# Side-chain swaps in a nanobody against an AlpA family protein

The target is an AlpA family phage regulatory protein from Burkholderiaceae.

Target sequence: MATKVAIAQPAGGASLPTPEALPADGFTRWSGLKAFVPFSRETLRKRELEGRFPRRVHLGSARCAAWPNREIHRWLSDPAGYRAPEAA

Starting nanobody, numbered sequentially along the chain: QVQLVESGGGLVQAGGSLRLSCAASGFTESILLVYWYRQAPGKEREWVAAINIGTGYTRYADSVKGRFTISRDNAKNTVYLQMNSLKPEDTAVYYCNVIAIDSGGTLYSYWGQGTQVTVSA

All structures and binding effects here are computed rather than measured, and would need confirming by experiment.

## 1. Tyr108Asp

Would you expect Tyr108Asp, in the binder's CDR3, to help it engage the target? No, it should hinder engagement severely.

The tyrosine lies against the target's Pro19 and Ala21, a nonpolar surface that suits a broad ring. With aspartate, the binder has no reliable placement. A short, charged side chain probably covers that surface poorly and is costly to shield from water. The starting design remains the running best.

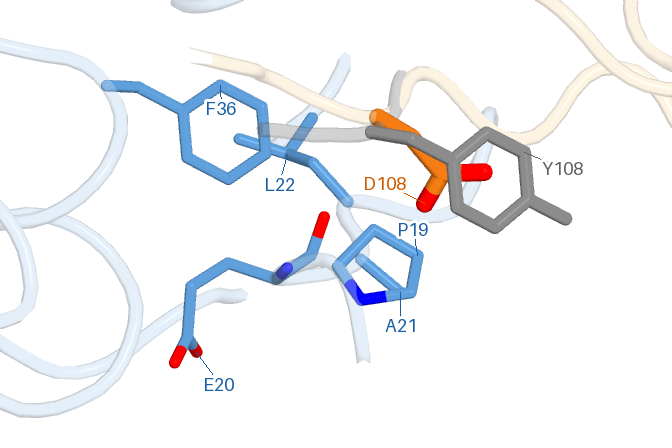
Tyr108Asp, with the old side chain in gray, the new one in orange, and target residues, including Pro19 and Ala21, in blue. Throughout, dashed lines are the polar contacts of just the one model drawn; the text counts only contacts that most of the models share.

## 2. Tyr108His

Does Tyr108His reduce the binder's affinity for the target? Yes, predicted affinity decreases.

Histidine keeps a ring but only grazes the target's Glu20, Ala21 and Phe36, and the contact with Pro19 disappears. Being smaller and more polar than tyrosine, it seems to be a poor cover for this patch, though it costs less than aspartate. Tyr108 stays.

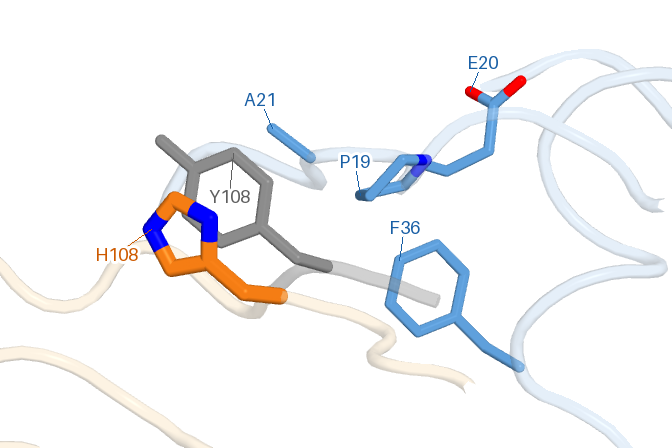
Tyr108His beside the target's Pro19, Glu20, Ala21 and Phe36.

## 3. Ser109Ile

Would Ser109Ile, also in CDR3, be a step backward for this binder? Yes, predicted binding worsens sharply.

The binder's Ser109 pairs backbone to backbone with the target's Glu20, hydrogen-bonds to the backbone of Ala35, and nestles against Ala35 and Phe36. The isoleucine design finds no dependable fit. Its branched side chain has no hydroxyl and may crowd the spot where CDR3 meets both a strand and a helix. The swap is dropped.

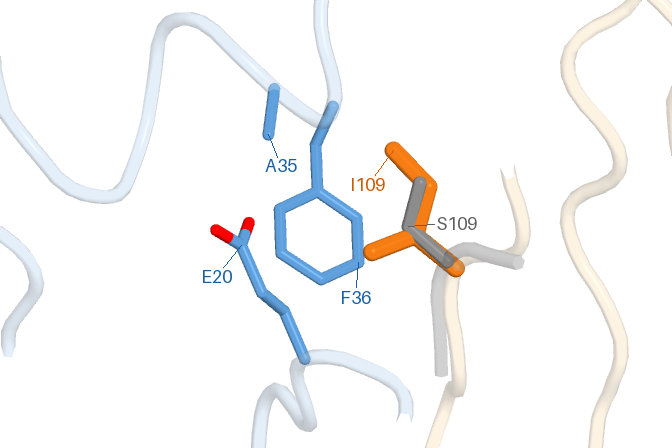
Ser109Ile with the target's Glu20, Ala35 and Phe36.

## 4. Tyr35Pro

Would you expect Tyr35Pro, in CDR1, to help engagement? No, it should hinder it.

The binder's Tyr35 hydrogen-bonds to the backbone of the target's Phe36 and rests on Pro38. Proline has neither the reach nor the hydroxyl for this, and it may also disturb the binder's own backbone. The resulting complex is too uncertain to read contacts from, and tyrosine is kept.

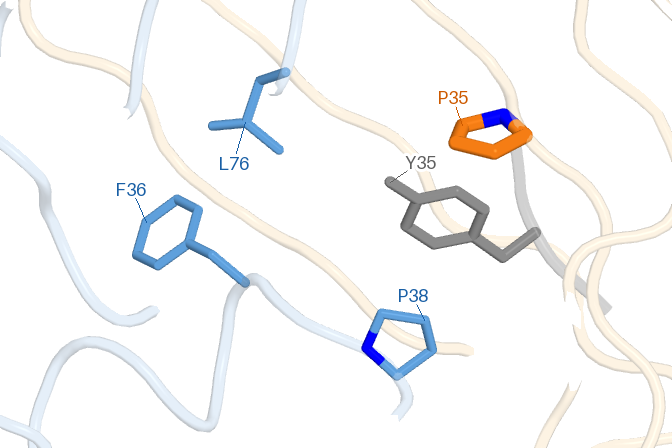
Tyr35Pro near the target's Phe36, Pro38 and Leu76.

## 5. Ser109His

Does Ser109His reduce affinity? Yes, the computed affinity falls steeply.

Histidine can form hydrogen bonds, so it might seem able to take over serine's link to the target's Ala35. Yet no trustworthy binding arrangement emerges. Taken with the isoleucine result, this suggests that the space beside the target's Ala35 and Phe36 is too tight for a large side chain, polar or not. Serine remains.

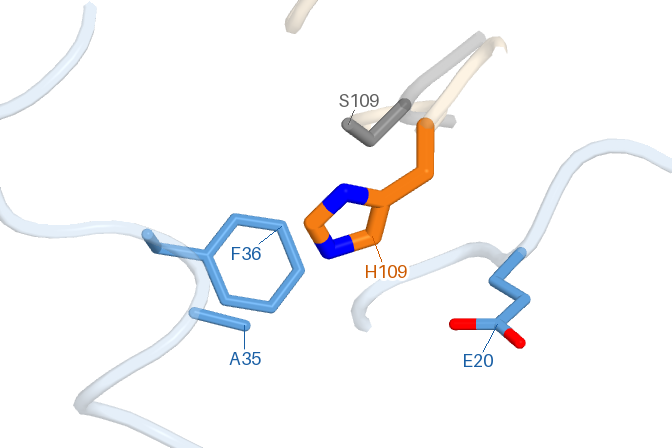
Ser109His alongside the target's Glu20, Ala35 and Phe36.

## 6. Thr106Phe

Would Thr106Phe, in CDR3, be a step backward? Yes, binding is predicted to worsen.

The binder's threonine sits against the target's Pro23. Aromatic rings often stack well on proline, but here the binder's position becomes uncertain. One possible reason is that the ring is too bulky this close to the backbone pairing between the binder's Leu107 and the target's Leu22. The running best is unchanged.

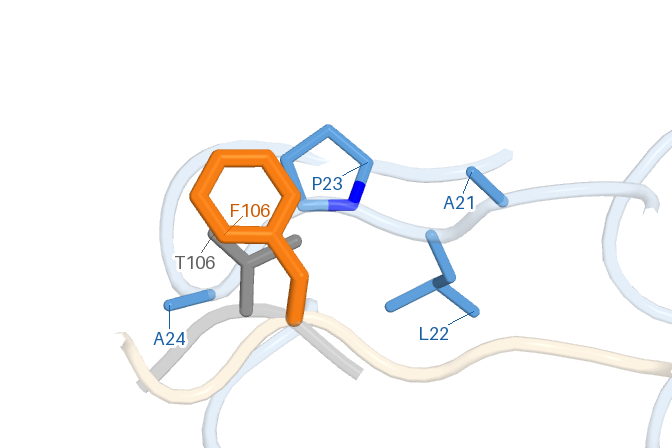
Thr106Phe by the target's Ala21, Leu22, Pro23 and Ala24.

## 7. Ser109Gly

Would you expect Ser109Gly to help the binder engage? No, it should weaken engagement.

Glycine cannot crowd anything and could in principle still pair with the target's Glu20, but the model settles on no clear complex. It gives up the hydroxyl that can reach the target's Ala35, and it makes the chain more flexible. The penalty is milder than with isoleucine or histidine, but smallness alone appears insufficient, so Ser109 is retained.

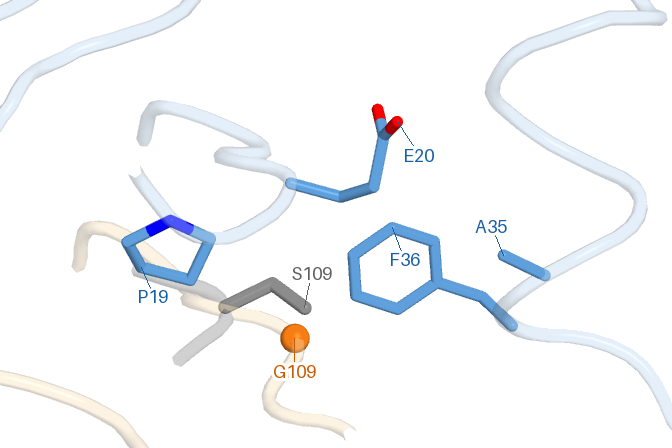
Ser109Gly with the target's Pro19, Glu20, Ala35 and Phe36.

## 8. Tyr35Ala

Does Tyr35Ala reduce affinity? Yes, it lowers the predicted affinity.

Alanine loses the hydrogen bond to the target's Phe36 and only brushes Pro38. The binder shifts: its Trp47 meets the target's Phe39, its Ala50 meets Pro38, and its Asn52 hydrogen-bonds to the backbone of Leu76. Meanwhile, the binder's Leu33 leaves Leu76. The new contacts apparently fail to repay what is lost, and the swap is set aside.

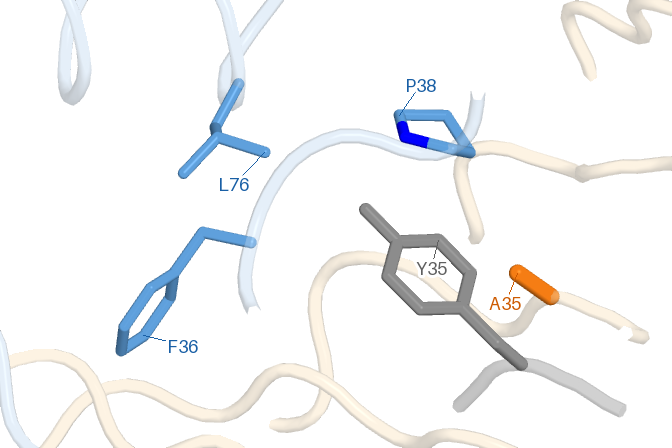
Tyr35Ala near the target's Phe36, Pro38 and Leu76.

## 9. Gly104Glu

Would Gly104Glu, in CDR3, be a step backward? No, in the prediction it is more like standing still.

Glycine and glutamate both make only glancing contact with the target's Ala24, so the added charge can probably stay in water. Elsewhere, the binder's Tyr37 gains contact with the target's Pro38, while its Gly105 loses a backbone hydrogen bond to His73. These changes may roughly cancel. With no clear gain, the running best keeps glycine.

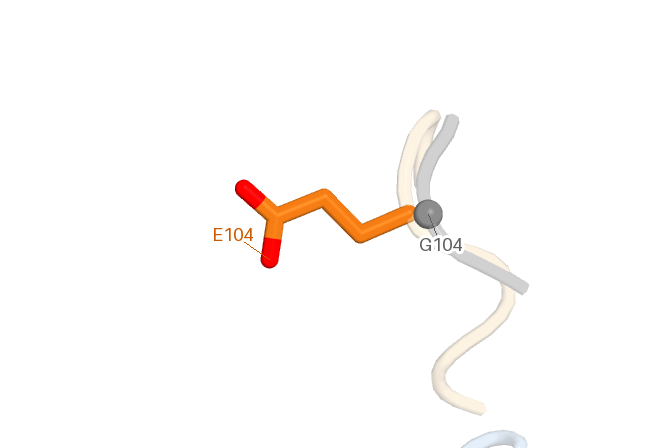
Gly104Glu, with no target residue close enough to be drawn.

## 10. Tyr35Trp

Would you expect Tyr35Trp to help engagement? No, it should do considerable harm.

Tryptophan is aromatic and can donate a hydrogen bond, but it is wider than tyrosine and its donor points in a different direction. The binder can no longer be placed with any certainty. The site by the target's Phe36 and Pro38 seems to need tyrosine's particular geometry, so Tyr35 stays.

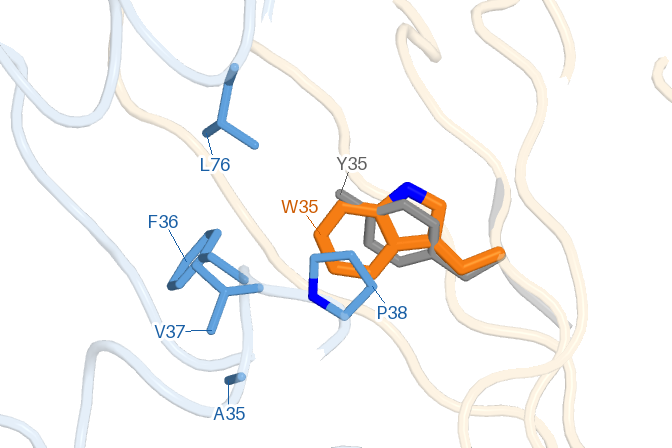
Tyr35Trp laid onto the earlier design's pose, with the target's Ala35, Phe36, Val37, Pro38 and Leu76.

## 11. Tyr35Ile

Does Tyr35Ile reduce affinity? Yes, a large drop is predicted.

Isoleucine offers a greasy surface that might suit the target's Pro38, but its side chain cannot hydrogen-bond to the backbone of Phe36. Again the complex is poorly defined. Hydrophobic bulk appears to be no substitute for a flat ring tipped with a hydroxyl, and the swap is discarded.

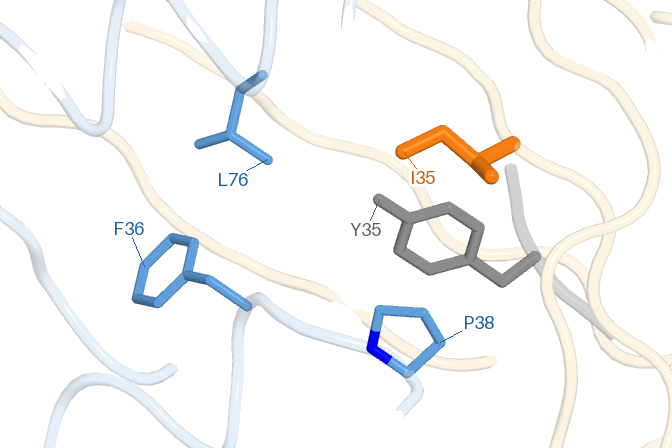
Tyr35Ile beside the target's Phe36, Pro38 and Leu76.

## 12. Gly54Arg

Would Gly54Arg, in CDR2, be a step backward? No, it is a predicted step forward.

Neither glycine nor arginine keeps a lasting contact with the target, so the contacts do not explain the gain. Replacing a flexible glycine could alter the shape of the loop, but that is conjecture. This design becomes the running best, and Arg54 is carried forward.

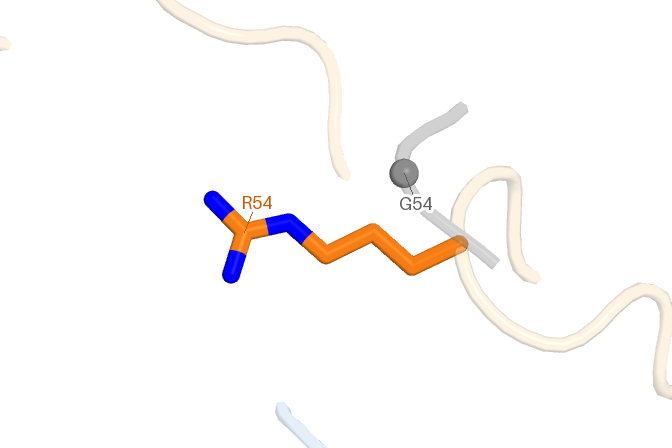
Gly54Arg, with no target residue near enough to appear.

## 13. Tyr57Ser

Would you expect Tyr57Ser, also in CDR2, to help engagement? Yes, it should help.

In the running best, the binder's Tyr57 leans on the target's Ala80, whereas serine makes no persistent contact. However, the binder's Leu33 now reaches the target's Pro79, its Ile99 reaches Leu76, and its Ile101 reaches His73, although its Gly105 loses the hydrogen bond to His73. Removing the ring may let the binder sit more snugly against this helical region. The running best now carries Gly54Arg + Tyr57Ser.

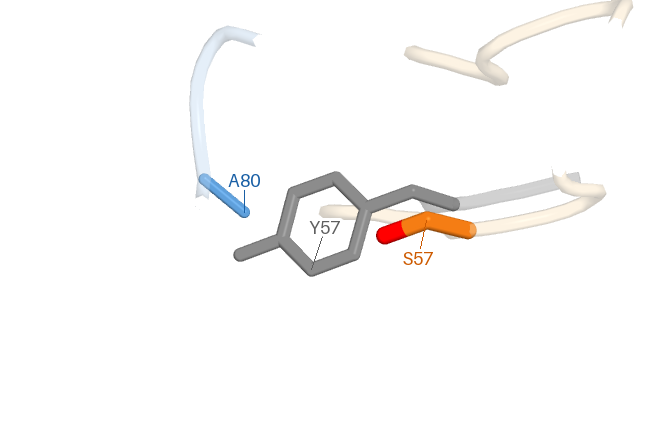
Tyr57Ser with the target's Ala80.

## 14. Tyr35Leu

Does Tyr35Leu reduce the affinity of this updated binder? Yes, the modelled affinity decreases greatly.

Leucine lacks the hydrogen bond to the target's Phe36 and hardly reaches Pro38. The binder moves, bringing its Thr106 onto the target's Pro23, but its Leu33 parts from Leu76 and Pro79, and its Ile99 from Leu76. Like the other replacements here, this suggests that tyrosine helps set the seating of the whole binder. Tyr35 is kept.

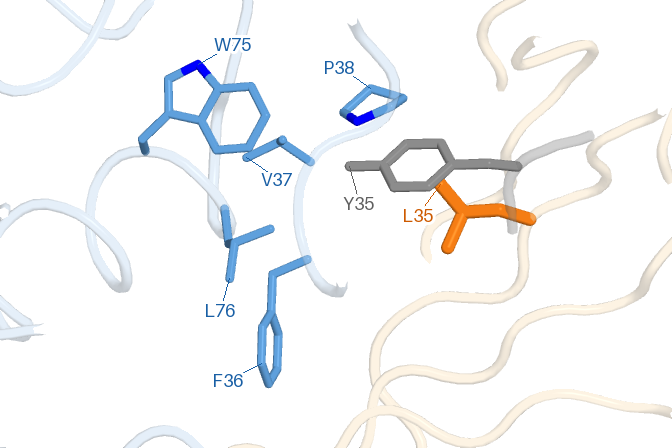
Tyr35Leu among the target's Phe36, Val37, Pro38, Trp75 and Leu76.

## 15. Leu107Ala

Would Leu107Ala, in CDR3, be a step backward? No, predicted binding takes a step forward.

The leucine touches the target's Leu22, Phe36, His73 and Leu76. Alanine surrenders this packing but keeps the backbone pairing with Leu22. The binder shifts, restoring the hydrogen bond from its Gly105 to the target's His73 and bringing its Thr106 against Pro23, while its Ile101 leaves His73. Leucine may have been slightly too large for the loop to lie comfortably. Ala107 joins the running best.

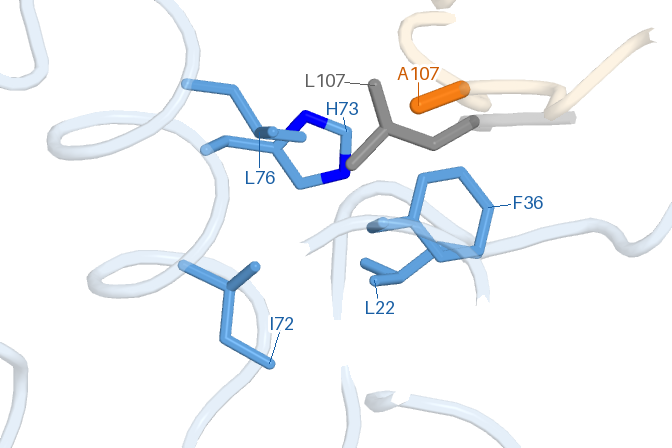
Leu107Ala with the target's Leu22, Phe36, Ile72, His73 and Leu76.

## 16. Thr106Arg

Would you expect Thr106Arg to help engagement? No, it should hinder it.

Arginine trades threonine's contact with the target's Pro23 for one with Ala21, and forms no salt bridge. Since phenylalanine also fares worse here, a compact side chain seems to fit beside Pro23 better than a long or bulky one. Thr106 stays.

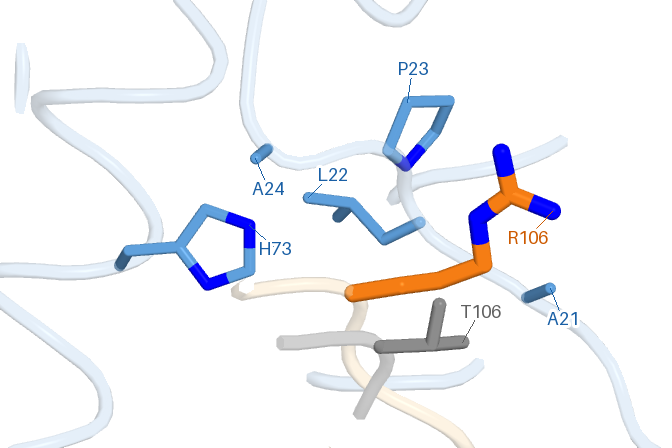
Thr106Arg near the target's Ala21, Leu22, Pro23, Ala24 and His73.

## The resulting binder

The best design overall is Gly54Arg + Tyr57Ser + Leu107Ala. It is predicted to bind far better than the starting nanobody, and its interface is modelled with confidence.

Final sequence: QVQLVESGGGLVQAGGSLRLSCAASGFTESILLVYWYRQAPGKEREWVAAINIRTGSTRYADSVKGRFTISRDNAKNTVYLQMNSLKPEDTAVYYCNVIAIDSGGTAYSYWGQGTQVTVSA

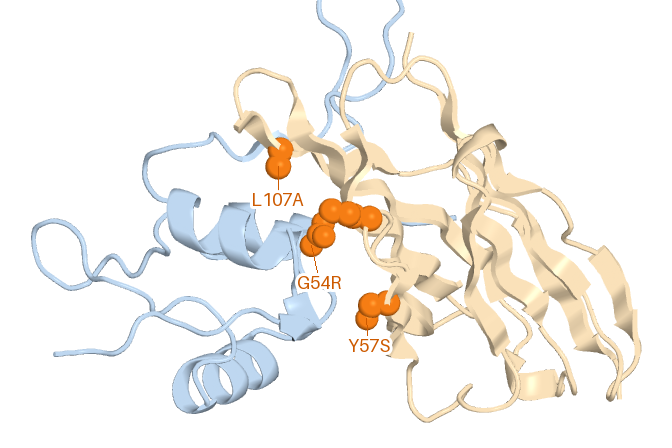
The final complex, with the target in pale blue, the binder in pale orange, and the side chains changed by Gly54Arg + Tyr57Ser + Leu107Ala as orange spheres.

## What this target wants from a binder

The predictions favor a CDR3 that pairs its backbone with the target's strand at Glu20 and Leu22. Along that stretch of the binder, they favor compact Thr106 against the target's Pro23, small Ala107, and a broad Tyr108 ring over Pro19 and Ala21. Binder position 109 appears to need serine's combination of small size and a hydroxyl beside the target's Ala35.

Around the target's Phe36 and Pro38, the predictions favor Tyr35 over every replacement tried. The binder's Tyr37 and Trp47 support this region, while its Leu33 and Ile99 provide nonpolar contact with the target's Leu76, though none of these supporting residues is varied. In CDR2, serine is preferred to tyrosine at 57, and arginine to glycine at 54 for reasons that remain unclear.

The predictions argue against bulk at binder positions 106 and 109, glycine at 109, smaller polar or charged residues at 108, and giving up Tyr35. They also caution against keeping a large side chain just because it touches the target: trimming positions 57 and 107 sacrifices direct contacts yet improves predicted binding.